Designing a minibinder against the kinase RsbW

The target was the serine-protein kinase RsbW from Alphaproteobacteria, possibly a single domain of it: MTETAKRGKFALSFRATELEARSGICAVAQELRLQGVSEDTAGDIEIALAEAINNIVEHAYSGIESGNIRVICSFQQSRLDIRVSDKGVPLPAGELPEGAPAVITDDRQDLPEGGFGWFLIRQLTSDIRYDRINGHNRLSMRFDLA

The starting design was a helical minibinder of 75 residues: PTFDEIIESFKLLLLYGSKEDLKEFGINTVKNATPESIEEMERRKKEAKKSGTTIAKLVIIFVAMFAYYYPALNQ

In silico complex, binder last:
């Protein structure tokens, strides 16, 4: 039996560009499936990760020279933690947006351009946190692997 | 288009599309909606909760947001 390393942790880095981000997201999703994550769950994680990383590509390095994005995936028994970090500019409010609820409170146009992406990520994760520490953005996502 | 085709288009746009593509998808899905298709979407939303297909639920919420935030589409 060949040794299939059950990695409790894996990481990759790529440049914050559309092409490299897409390749990196695909590589994460492929590794999740190799680690035994179901197709449906891996697909949901891939979508959440794509939304998160695309926001970084569009926002964190806007107006400055592009940098790297680092993704760290840590397996626990029935959970997966994914941490995404970059050295770009912080989120505009320094916090994760709440995302757009379906309820309309007035006629303002504050959706769906940026709000739905974060709402979608919140729906696909069991927990999400954002920190800005020592010039690094850190986005921590948790997924239940049931 | 069937609801399954709408779901697949949504998933592909989330993975590979631009934000403008997603906006256009939402607007067009609302514009092509009929009372029958709306009832089917609501029925599938309840079934998606039971089946665990989170993306099917999310496409319905996304389209509903366009219906609420772009009232000109309901004229």
């Amino acid at each position: 039996m060949t040794e299939t390393a059950k990695r409790g942790k894996f990481a990759l880095s790529f440049r914050a560009t559309e092409l490299e981000a897409r390749s990196g997201i695909c590589a994460v999703a492929q590794e999740l499936r190799l680690q035994g994550v179901s197709e449906d769950t891996a697909g949901d994680i891939e979508i959440a990760l794509a939304e998160a990383i695309n926001n970084i590509v569009e926002h964190a390095y806007s107006g400055i020279e592009s940098g790297n994005i680092r993704v760290i995936c840590s397996f626990q028994q029935s959970r997966l933690d994914i941490r995404v970090s970059d050295k770009g500019v912080p989120l505009p409010a320094g916090e994760l947006p709440e995302g757009a609820p379906a309820v309309i409170t007035d006629d303002r146009q504050d959706l769906p351009e940026g709000g739905f992406g974060w709402f979608l990520i919140r729906q696909l994760t069991s927990d999400i946190r954002y920190d800005r520490i020592n010039g690094h953005n850190r986005l921590s996502m948790r997924f239940d692997l049931a | 288009p069937t609801f399954d085709e709408i779901i697949e288009s949504f998933k592909l746009l989330l993975l590979y599309g631009s934000k403008e593509d997603l906006k256009e998808f939402g607007i067009n899905t609302v514009k092509n909606a009929t009372p029958e298709s709306i009832e089917e979407m609501e029925r599938r939303k309840k079934e998606a909760k039971k089946s665990g297909t989170t993306i099917a639920k999310l496409v319905i919420i996304f389209v509903a947001m366009f219906a609420y935030y772009y009232p000109a589409l309901n004229q």

The site on RsbW was mostly helical. Its hydrophobic part included Ile47, Phe116, Phe119, Leu120 and Leu124, with Pro101, Ile104 and Leu111 contributed by loops. It also held the charged residues Arg22, Asp40, Asp44, Glu46, Glu51 and Glu58. All structures and outcomes described here were predicted by computer, and none was tested in the laboratory.

The starting binder met this surface with two helices. From helix 1, Phe10 touched the target's Phe116, Leu14 its Ile47 and Leu120, Leu15 its Glu46 and Ile47, and Tyr16 its Arg22. From helix 4, Thr54, Ile55, Leu58, Ile61, Phe62 and Met65 lay across the hydrophobic patch. A script chose the changes, making each new design from the best one so far, the current lead.

The first design changed Tyr68 to Phe in binder helix 4, which was predicted to be advantageous. The tyrosine had only grazed target Ala102, whereas the phenylalanine rested against target Leu111, and the binder shifted on the site. A ring without a hydroxyl may have been a better partner for that nonpolar loop residue. This design became the current lead.

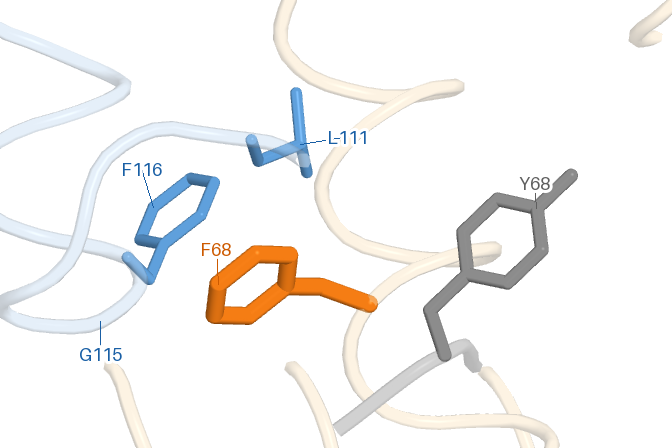
Tyr68 to Phe, with the old binder overlaid on the new pose, the old side chain in gray, the new one in orange, and target Leu111, Gly115 and Phe116 in blue. These views use one predicted model apiece and draw its polar contacts as dashes; the discussion ignores those that don't recur across predictions.

Next came Lys11 to Arg in helix 1, with Lys19 to Ser and Gly26 to Leu in helix 2. The calculation favored the combination. Lys19 had leaned on target Glu58, while Ser19 hydrogen-bonded to it through both backbone and side chain. Leu26 reached target Phe116, where glycine had offered nothing, and Arg11 just brushed target Ile47. As the binder moved, its Met65 gained target Phe119, and its Tyr69 met target Phe116 while its Ile61 left that ring. Both the hydrogen bonds and the added hydrophobic cover may have helped, but their effects could not be separated. All three changes were carried forward.

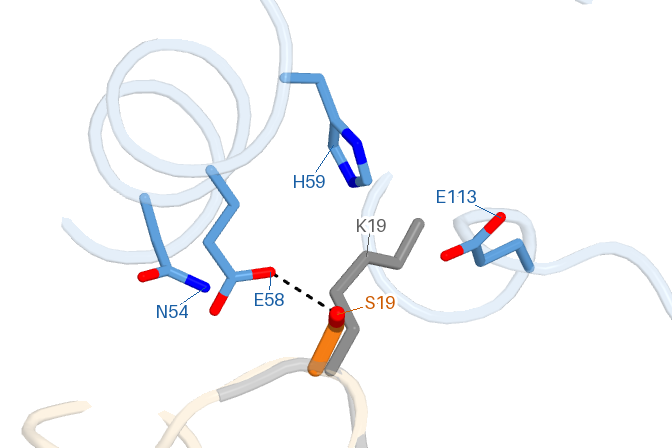
Lys19 to Ser near target Asn54, Glu58 and His59, with the old binder overlaid on the new pose.

Leu58 to Met, Phe68 to Met and Leu73 to Glu, all in helix 4, were together predicted to be very damaging. Position 58 stayed on target Ile47, position 68 traded target Ala102 and Leu111 for Pro101 and Phe116, and position 73 remained off the interface. The binder shifted and its Arg11 formed a salt bridge with target Asp44, but Tyr16 left target Arg22 and Ser19 lost a hydrogen bond to target Glu58. Those losses may have outweighed the new ion pair. The current lead stood.

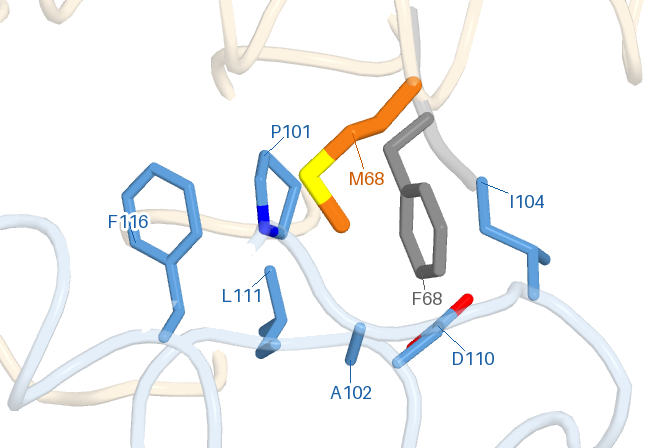
Phe68 to Met among target Pro101, Ala102, Leu111 and Phe116.

Changing Tyr69 to Phe in helix 4 was predicted to be tolerated, with no real gain. The ring kept target Phe116 but let go of Leu111, and binder Met65 lost target Phe119. The hydroxyl seemed to matter little here, and the change was not kept.

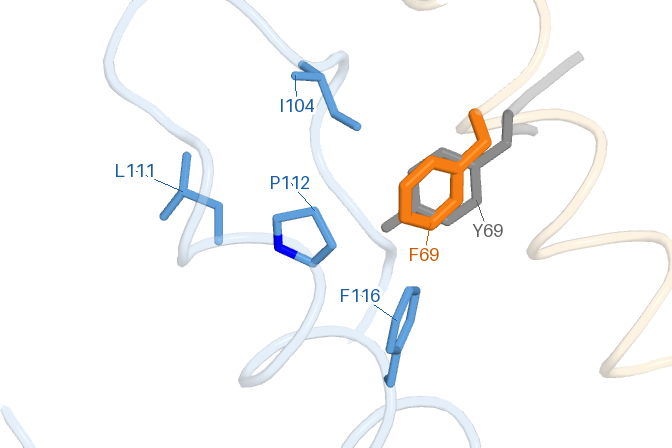
Tyr69 to Phe beside target Ile104, Leu111 and Phe116.

Another design combined Leu14 to Phe and Tyr16 to Trp in helix 1 with Leu26 to Tyr in helix 2, and the calculation strongly disfavored it. Leu14 had sat against target Ile47, Glu51 and Leu120, Tyr16 against target Arg22, and Leu26 against target Phe116. Afterward the binder could not be placed reliably. Enlarging three contact residues at once may have overcrowded the interface, and the design was dropped.

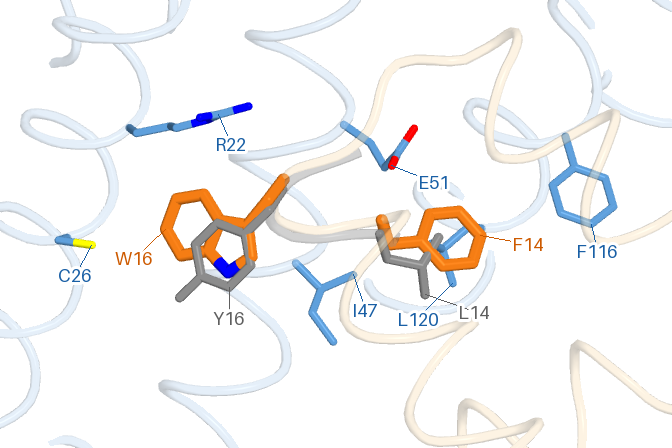
Leu14 to Phe and Tyr16 to Trp, with target Arg22, Ile47, Glu51 and Leu120.

Tyr16 to Lys, on its own, was predicted to be highly damaging. The tyrosine had lain against target Arg22, which the lysine hardly reached, and binder Met65 also lost target Phe119. An aromatic ring offers arginine a flat, electron-rich face, whereas lysine brings a like charge, a plausible reason for the drop. Tyr16 stayed.

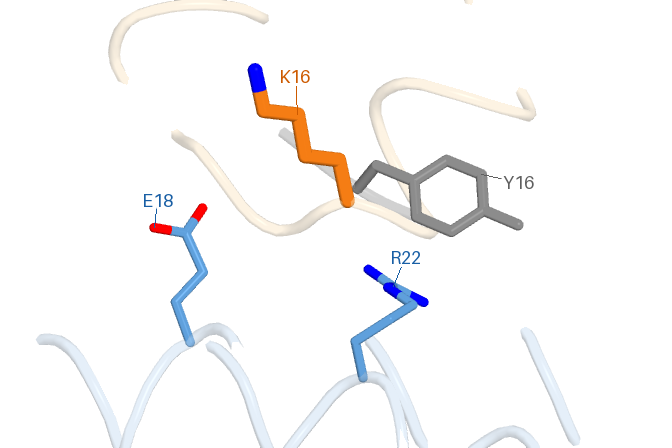
Tyr16 to Lys near target Glu18 and Arg22.

In helix 4, Ile61 to Val came out as neutral in the calculation. Isoleucine had contacted target Phe119, Leu120, Gln123 and Leu124, and valine, one carbon smaller, kept all but Leu124. A branched hydrophobic side chain of either size apparently served. The current lead retained isoleucine.

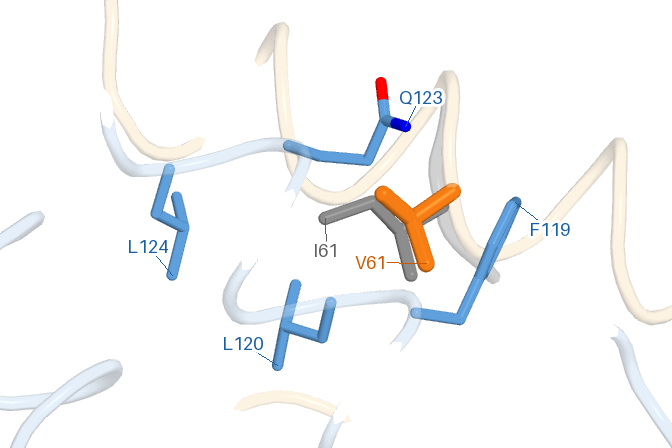
Ile61 to Val facing target Phe119, Leu120, Gln123 and Leu124.

The calculation heavily disfavored the next change, Phe10 to Arg in helix 1.

Phe10 had made only a glancing contact with target Leu120, yet with arginine there was no dependable binding pose. So light a contact did not explain the result, though a charge might have been costly beside the hydrophobic patch or among the binder's own helices. The change was discarded.

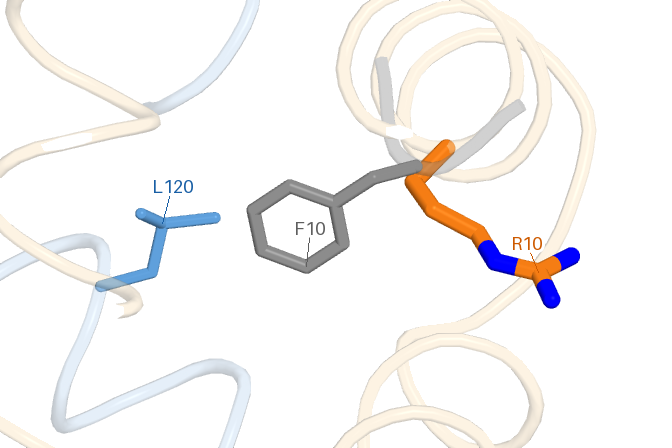
Phe10 to Arg beside target Leu120.

Leu14 to Lys, a turn further along, was predicted to be severely damaging. Leucine had nestled against target Ile47, Glu51 and Leu120, and the lysine version could not be positioned with confidence. Although lysine could in principle pair with the glutamate, burying its charge between two hydrophobic residues probably cost more. Leu14 was retained.

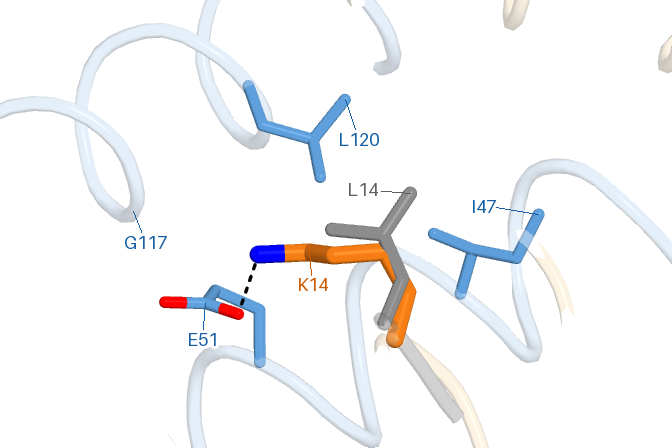
Leu14 to Lys among target Ile47, Glu51 and Leu120.

Back in helix 4, Ile61 to Asp was strongly disfavored by the calculation. In place of isoleucine's contacts with target Phe119, Leu120, Gln123 and Leu124, no reliable complex emerged. Since the smaller valine had been tolerated, the likelier problem was a carboxylate cut off from water in mostly nonpolar surroundings. The current lead was unchanged.

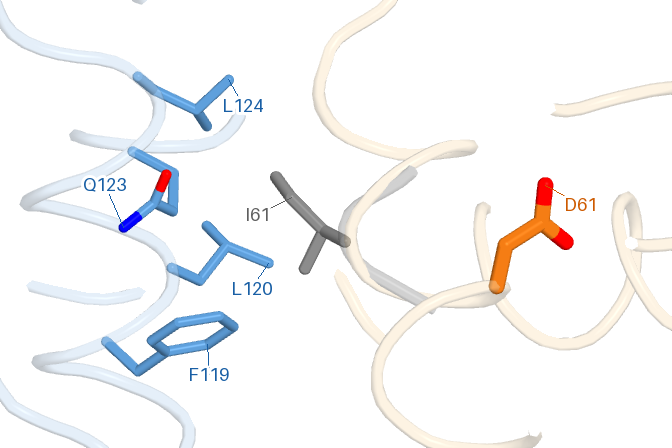
Ile61 to Asp, overlaid on the earlier pose, with target Phe119, Leu120, Gln123 and Leu124.

The following design changed Ser18 to Thr in a loop, Leu22 to Gln in helix 2 and Pro71 to Tyr in helix 4. It was predicted to be advantageous. Binder Leu22 had only skimmed target Phe116, but in the shifted pose Gln22 hydrogen-bonded to target Glu51. Position 18 kept a faint contact with target Glu58 and lost one with Asn54, while position 71 had no lasting contact either way. An amide suits a carboxylate partner, and removing a proline may have steadied helix 4, though neither idea was tested alone. This became the current lead.

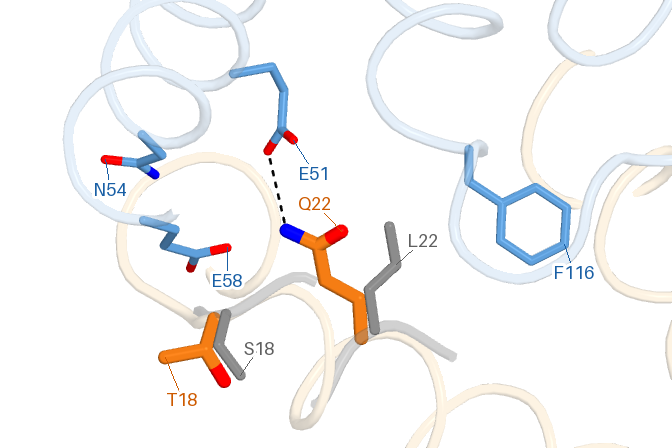
Leu22 to Gln and Ser18 to Thr, with target Glu51, Asn54, Glu58 and Phe116.

Glu40 to Asp in binder helix 3 was then combined with Met65 to Gln and Tyr69 to Phe in helix 4, a set predicted to be very damaging. The binder adopted a different pose. Met65 had pressed on target Phe116, whereas Gln65 merely grazed target Pro101, and position 69 moved from target Phe116 to Val103 and Ile104. Binder position 40 stayed clear of the target. Because Phe69 had been tolerated earlier, the polar residue at 65 was the main suspect. None of these changes was kept.

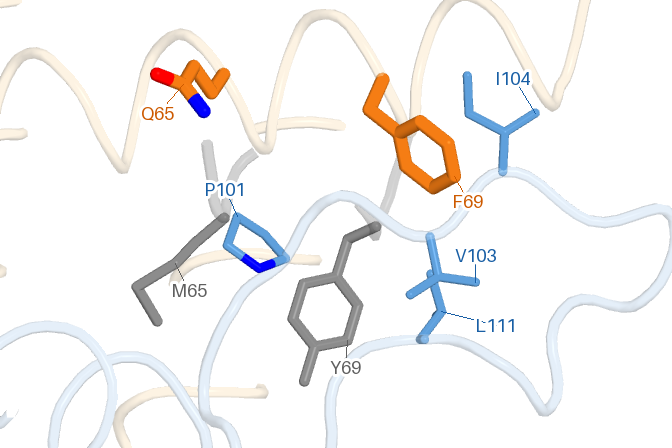
Tyr69 to Phe and Met65 to Gln near target Pro101, Val103 and Ile104, with the old binder overlaid on the new pose.

A design with Gln22 to Asp in helix 2, plus Ala67 to Glu and Phe68 to Ile in helix 4, was sharply disfavored by the calculation. Gln22 had bonded to target Glu51, Phe68 had covered target Leu111 and Phe116, and Ala67 had made no stable contact. The variant found no trustworthy placement and was set aside. An aspartate facing a glutamate would be expected to repel it, although the other changes could also have contributed.

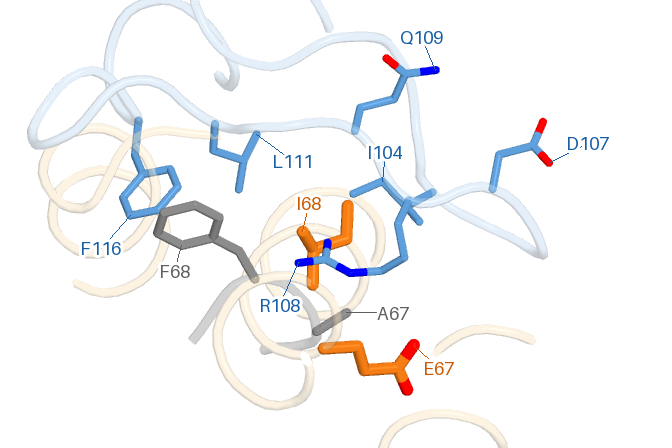
Phe68 to Ile and Ala67 to Glu, overlaid on the earlier pose, with target Ile104, Leu111 and Phe116.

Lys49 to Glu, in helix 3, was predicted to be highly damaging. The lysine had no persistent contact with RsbW, yet the variant's position on the target became uncertain, so the contacts offered no explanation. The charge reversal might have disturbed the binder's fold or its approach to an acidic site. Lys49 remained.

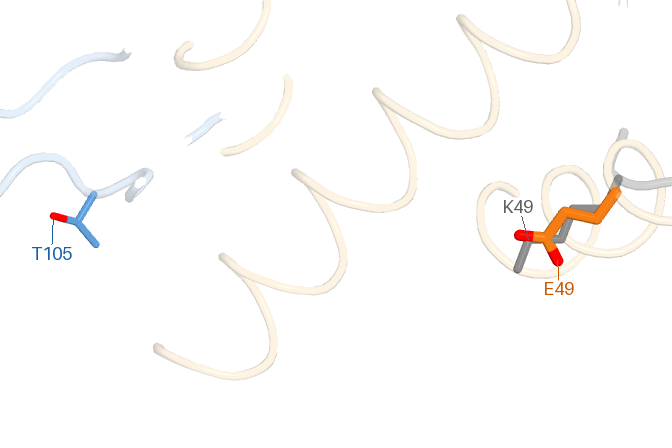
Lys49 to Glu, shown with target Thr105.

For Leu15 to Met in helix 1, made with Phe68 to Ile and Tyr71 to Leu in helix 4, the predicted effect was very damaging. Met15 preserved the contacts with target Glu46 and Ile47, and position 71 stayed off the interface. Ile68, however, gave up target Leu111 and Phe116 for a slight touch on Pro112. The binder shifted, and its Thr18 and Ser19 gained contacts with target Glu58, while its Lys57, Ala64 and Tyr69 lost target Leu124, Phe119 and Phe116, respectively. Losing the ring at 68 may have loosened helix 4 from the site. The design was dropped.

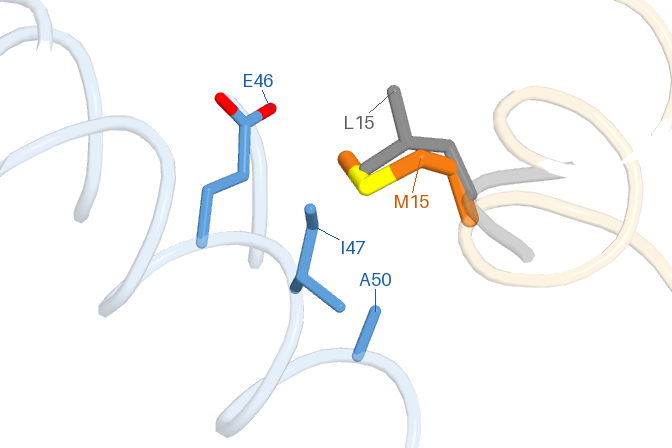
Leu15 to Met beside target Glu46, Ile47 and Ala50.

When Met65 was changed to His in helix 4, the calculation strongly disfavored the result. Histidine still met target Phe116, but the binder moved. Its Thr53 left target Asp40, its Thr54 lost a hydrogen bond to the backbone of target Asp44, and its Ala64 left target Phe119. A rigid, more polar ring may have kept the helix from seating as before. The current lead held.

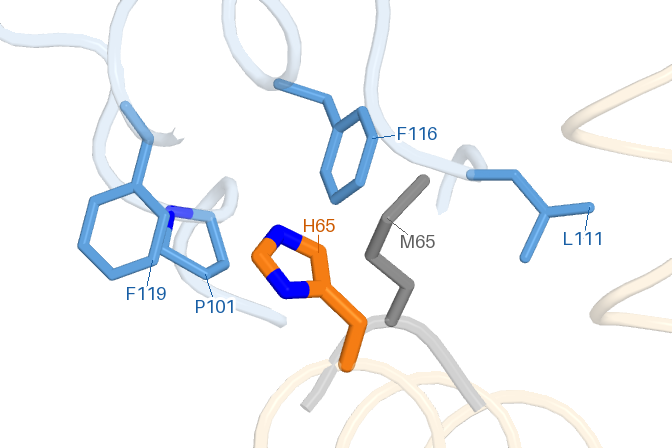
Met65 to His among target Pro101, Leu111, Phe116 and Phe119.

Lys45 to Ile, in helix 3, was predicted to be tolerated. Neither residue engaged the target steadily, and a new backbone hydrogen bond from binder Thr54 to target Asp40 brought no clear benefit. The change was not carried forward.

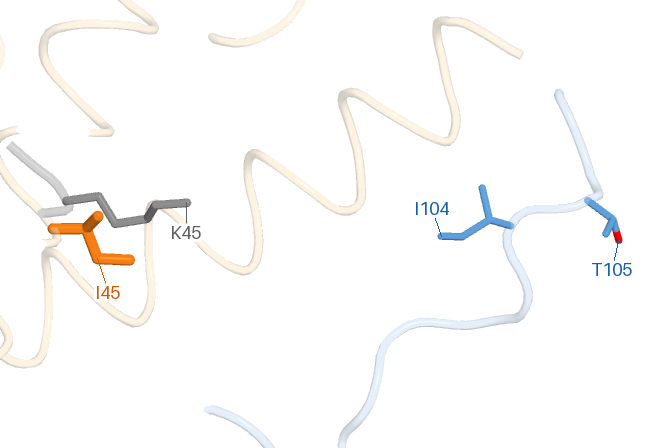
Lys45 to Ile, shown with target Ile104 and Thr105.

Met65 to Leu, in helix 4, was favored by the calculation. Where methionine had touched target Phe116, leucine engaged both Phe116 and Phe119. Binder Phe10 and Gln22 gained contact with target Phe116 as Phe68 and Tyr69 lost it, and the backbone of binder Ser19 bonded to target Glu58. Alongside the histidine and glutamine designs, this suggested that a branched, nonpolar side chain best suited the two target rings. The design became the current lead.

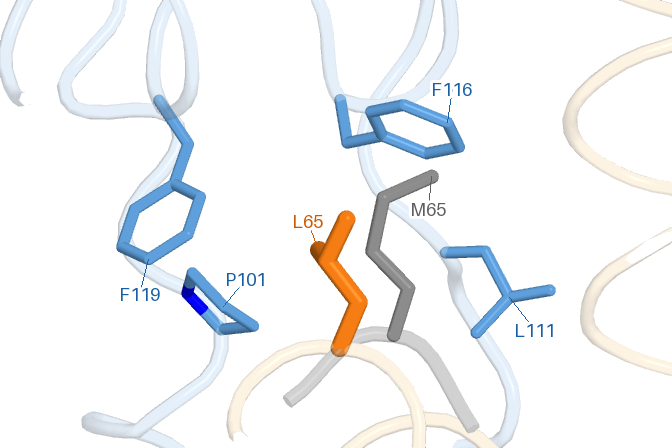
Met65 to Leu among target Pro101, Leu111, Phe116 and Phe119.

Thr53 to Asn in a loop, with Thr54 to Met and Ala64 to Tyr in helix 4, was predicted to be severely damaging. Thr53 had rested on target Asp40 and Ala64 on target Phe119, and neither replacement held a contact. Thr54 had lain against target Gly43 and hydrogen-bonded to Asp40 and Asp44, while Met54, lacking a hydroxyl, touched target Leu124 instead. The binder shifted, and its Lys57 lost target Asp44 and Leu124. The missing hydrogen bonds, the bulk at 64, or both could have been responsible. The changes were discarded.

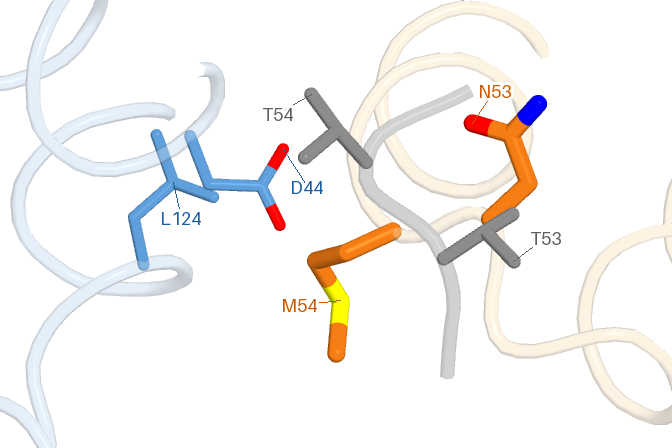
Thr54 to Met and Thr53 to Asn near target Asp44 and Leu124, with the old binder overlaid on the new pose.

The best design overall was the one that introduced Met65 to Leu, and the calculation favored it by a wide margin over the start. It also carried Lys11 to Arg, Ser18 to Thr, Lys19 to Ser, Leu22 to Gln, Gly26 to Leu, Tyr68 to Phe and Pro71 to Tyr, and its interface was predicted with confidence.

Its sequence was: PTFDEIIESFRLLLLYGTSEDQKEFLINTVKNATPESIEEMERRKKEAKKSGTTIAKLVIIFVALFAFYYYALNQ

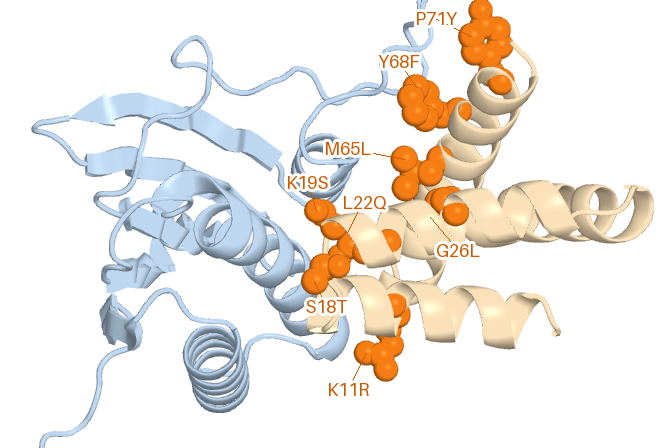
The final complex, with the target in pale blue, the binder in pale orange and the side chains that differ from the start as orange spheres.

Taken together, the predictions favored a binder with a hydrophobic center. Binder Phe10, Leu14, Leu26 and Leu65 gathered around target Phe116, while Leu14, Leu15 and Leu58 covered target Ile47, and Ile61, Ala64 and Leu65 covered target Phe119. Single changes supported leucine at 65, isoleucine or valine at 61, and phenylalanine over tyrosine at 68, which ended up against target Pro101 and Ile104.

Around that center, they favored a design with partners for the target's charged residues: binder Ser19 for Glu58, Gln22 for Glu51, Thr54 for Asp40 and Asp44, Lys57 in a salt bridge with Asp44, and the ring of Tyr16 against Arg22. They disfavored the charged residues tried at binder positions 10, 14, 16 and 61, histidine at 65, and glutamate at 49, even though that position lay outside the interface. Larger rings at 14, 16, 26 and 64, nonaromatic residues at 68, an acid at 22 and methionine at 54 also looked worth avoiding, though they were seen only in combination with other changes.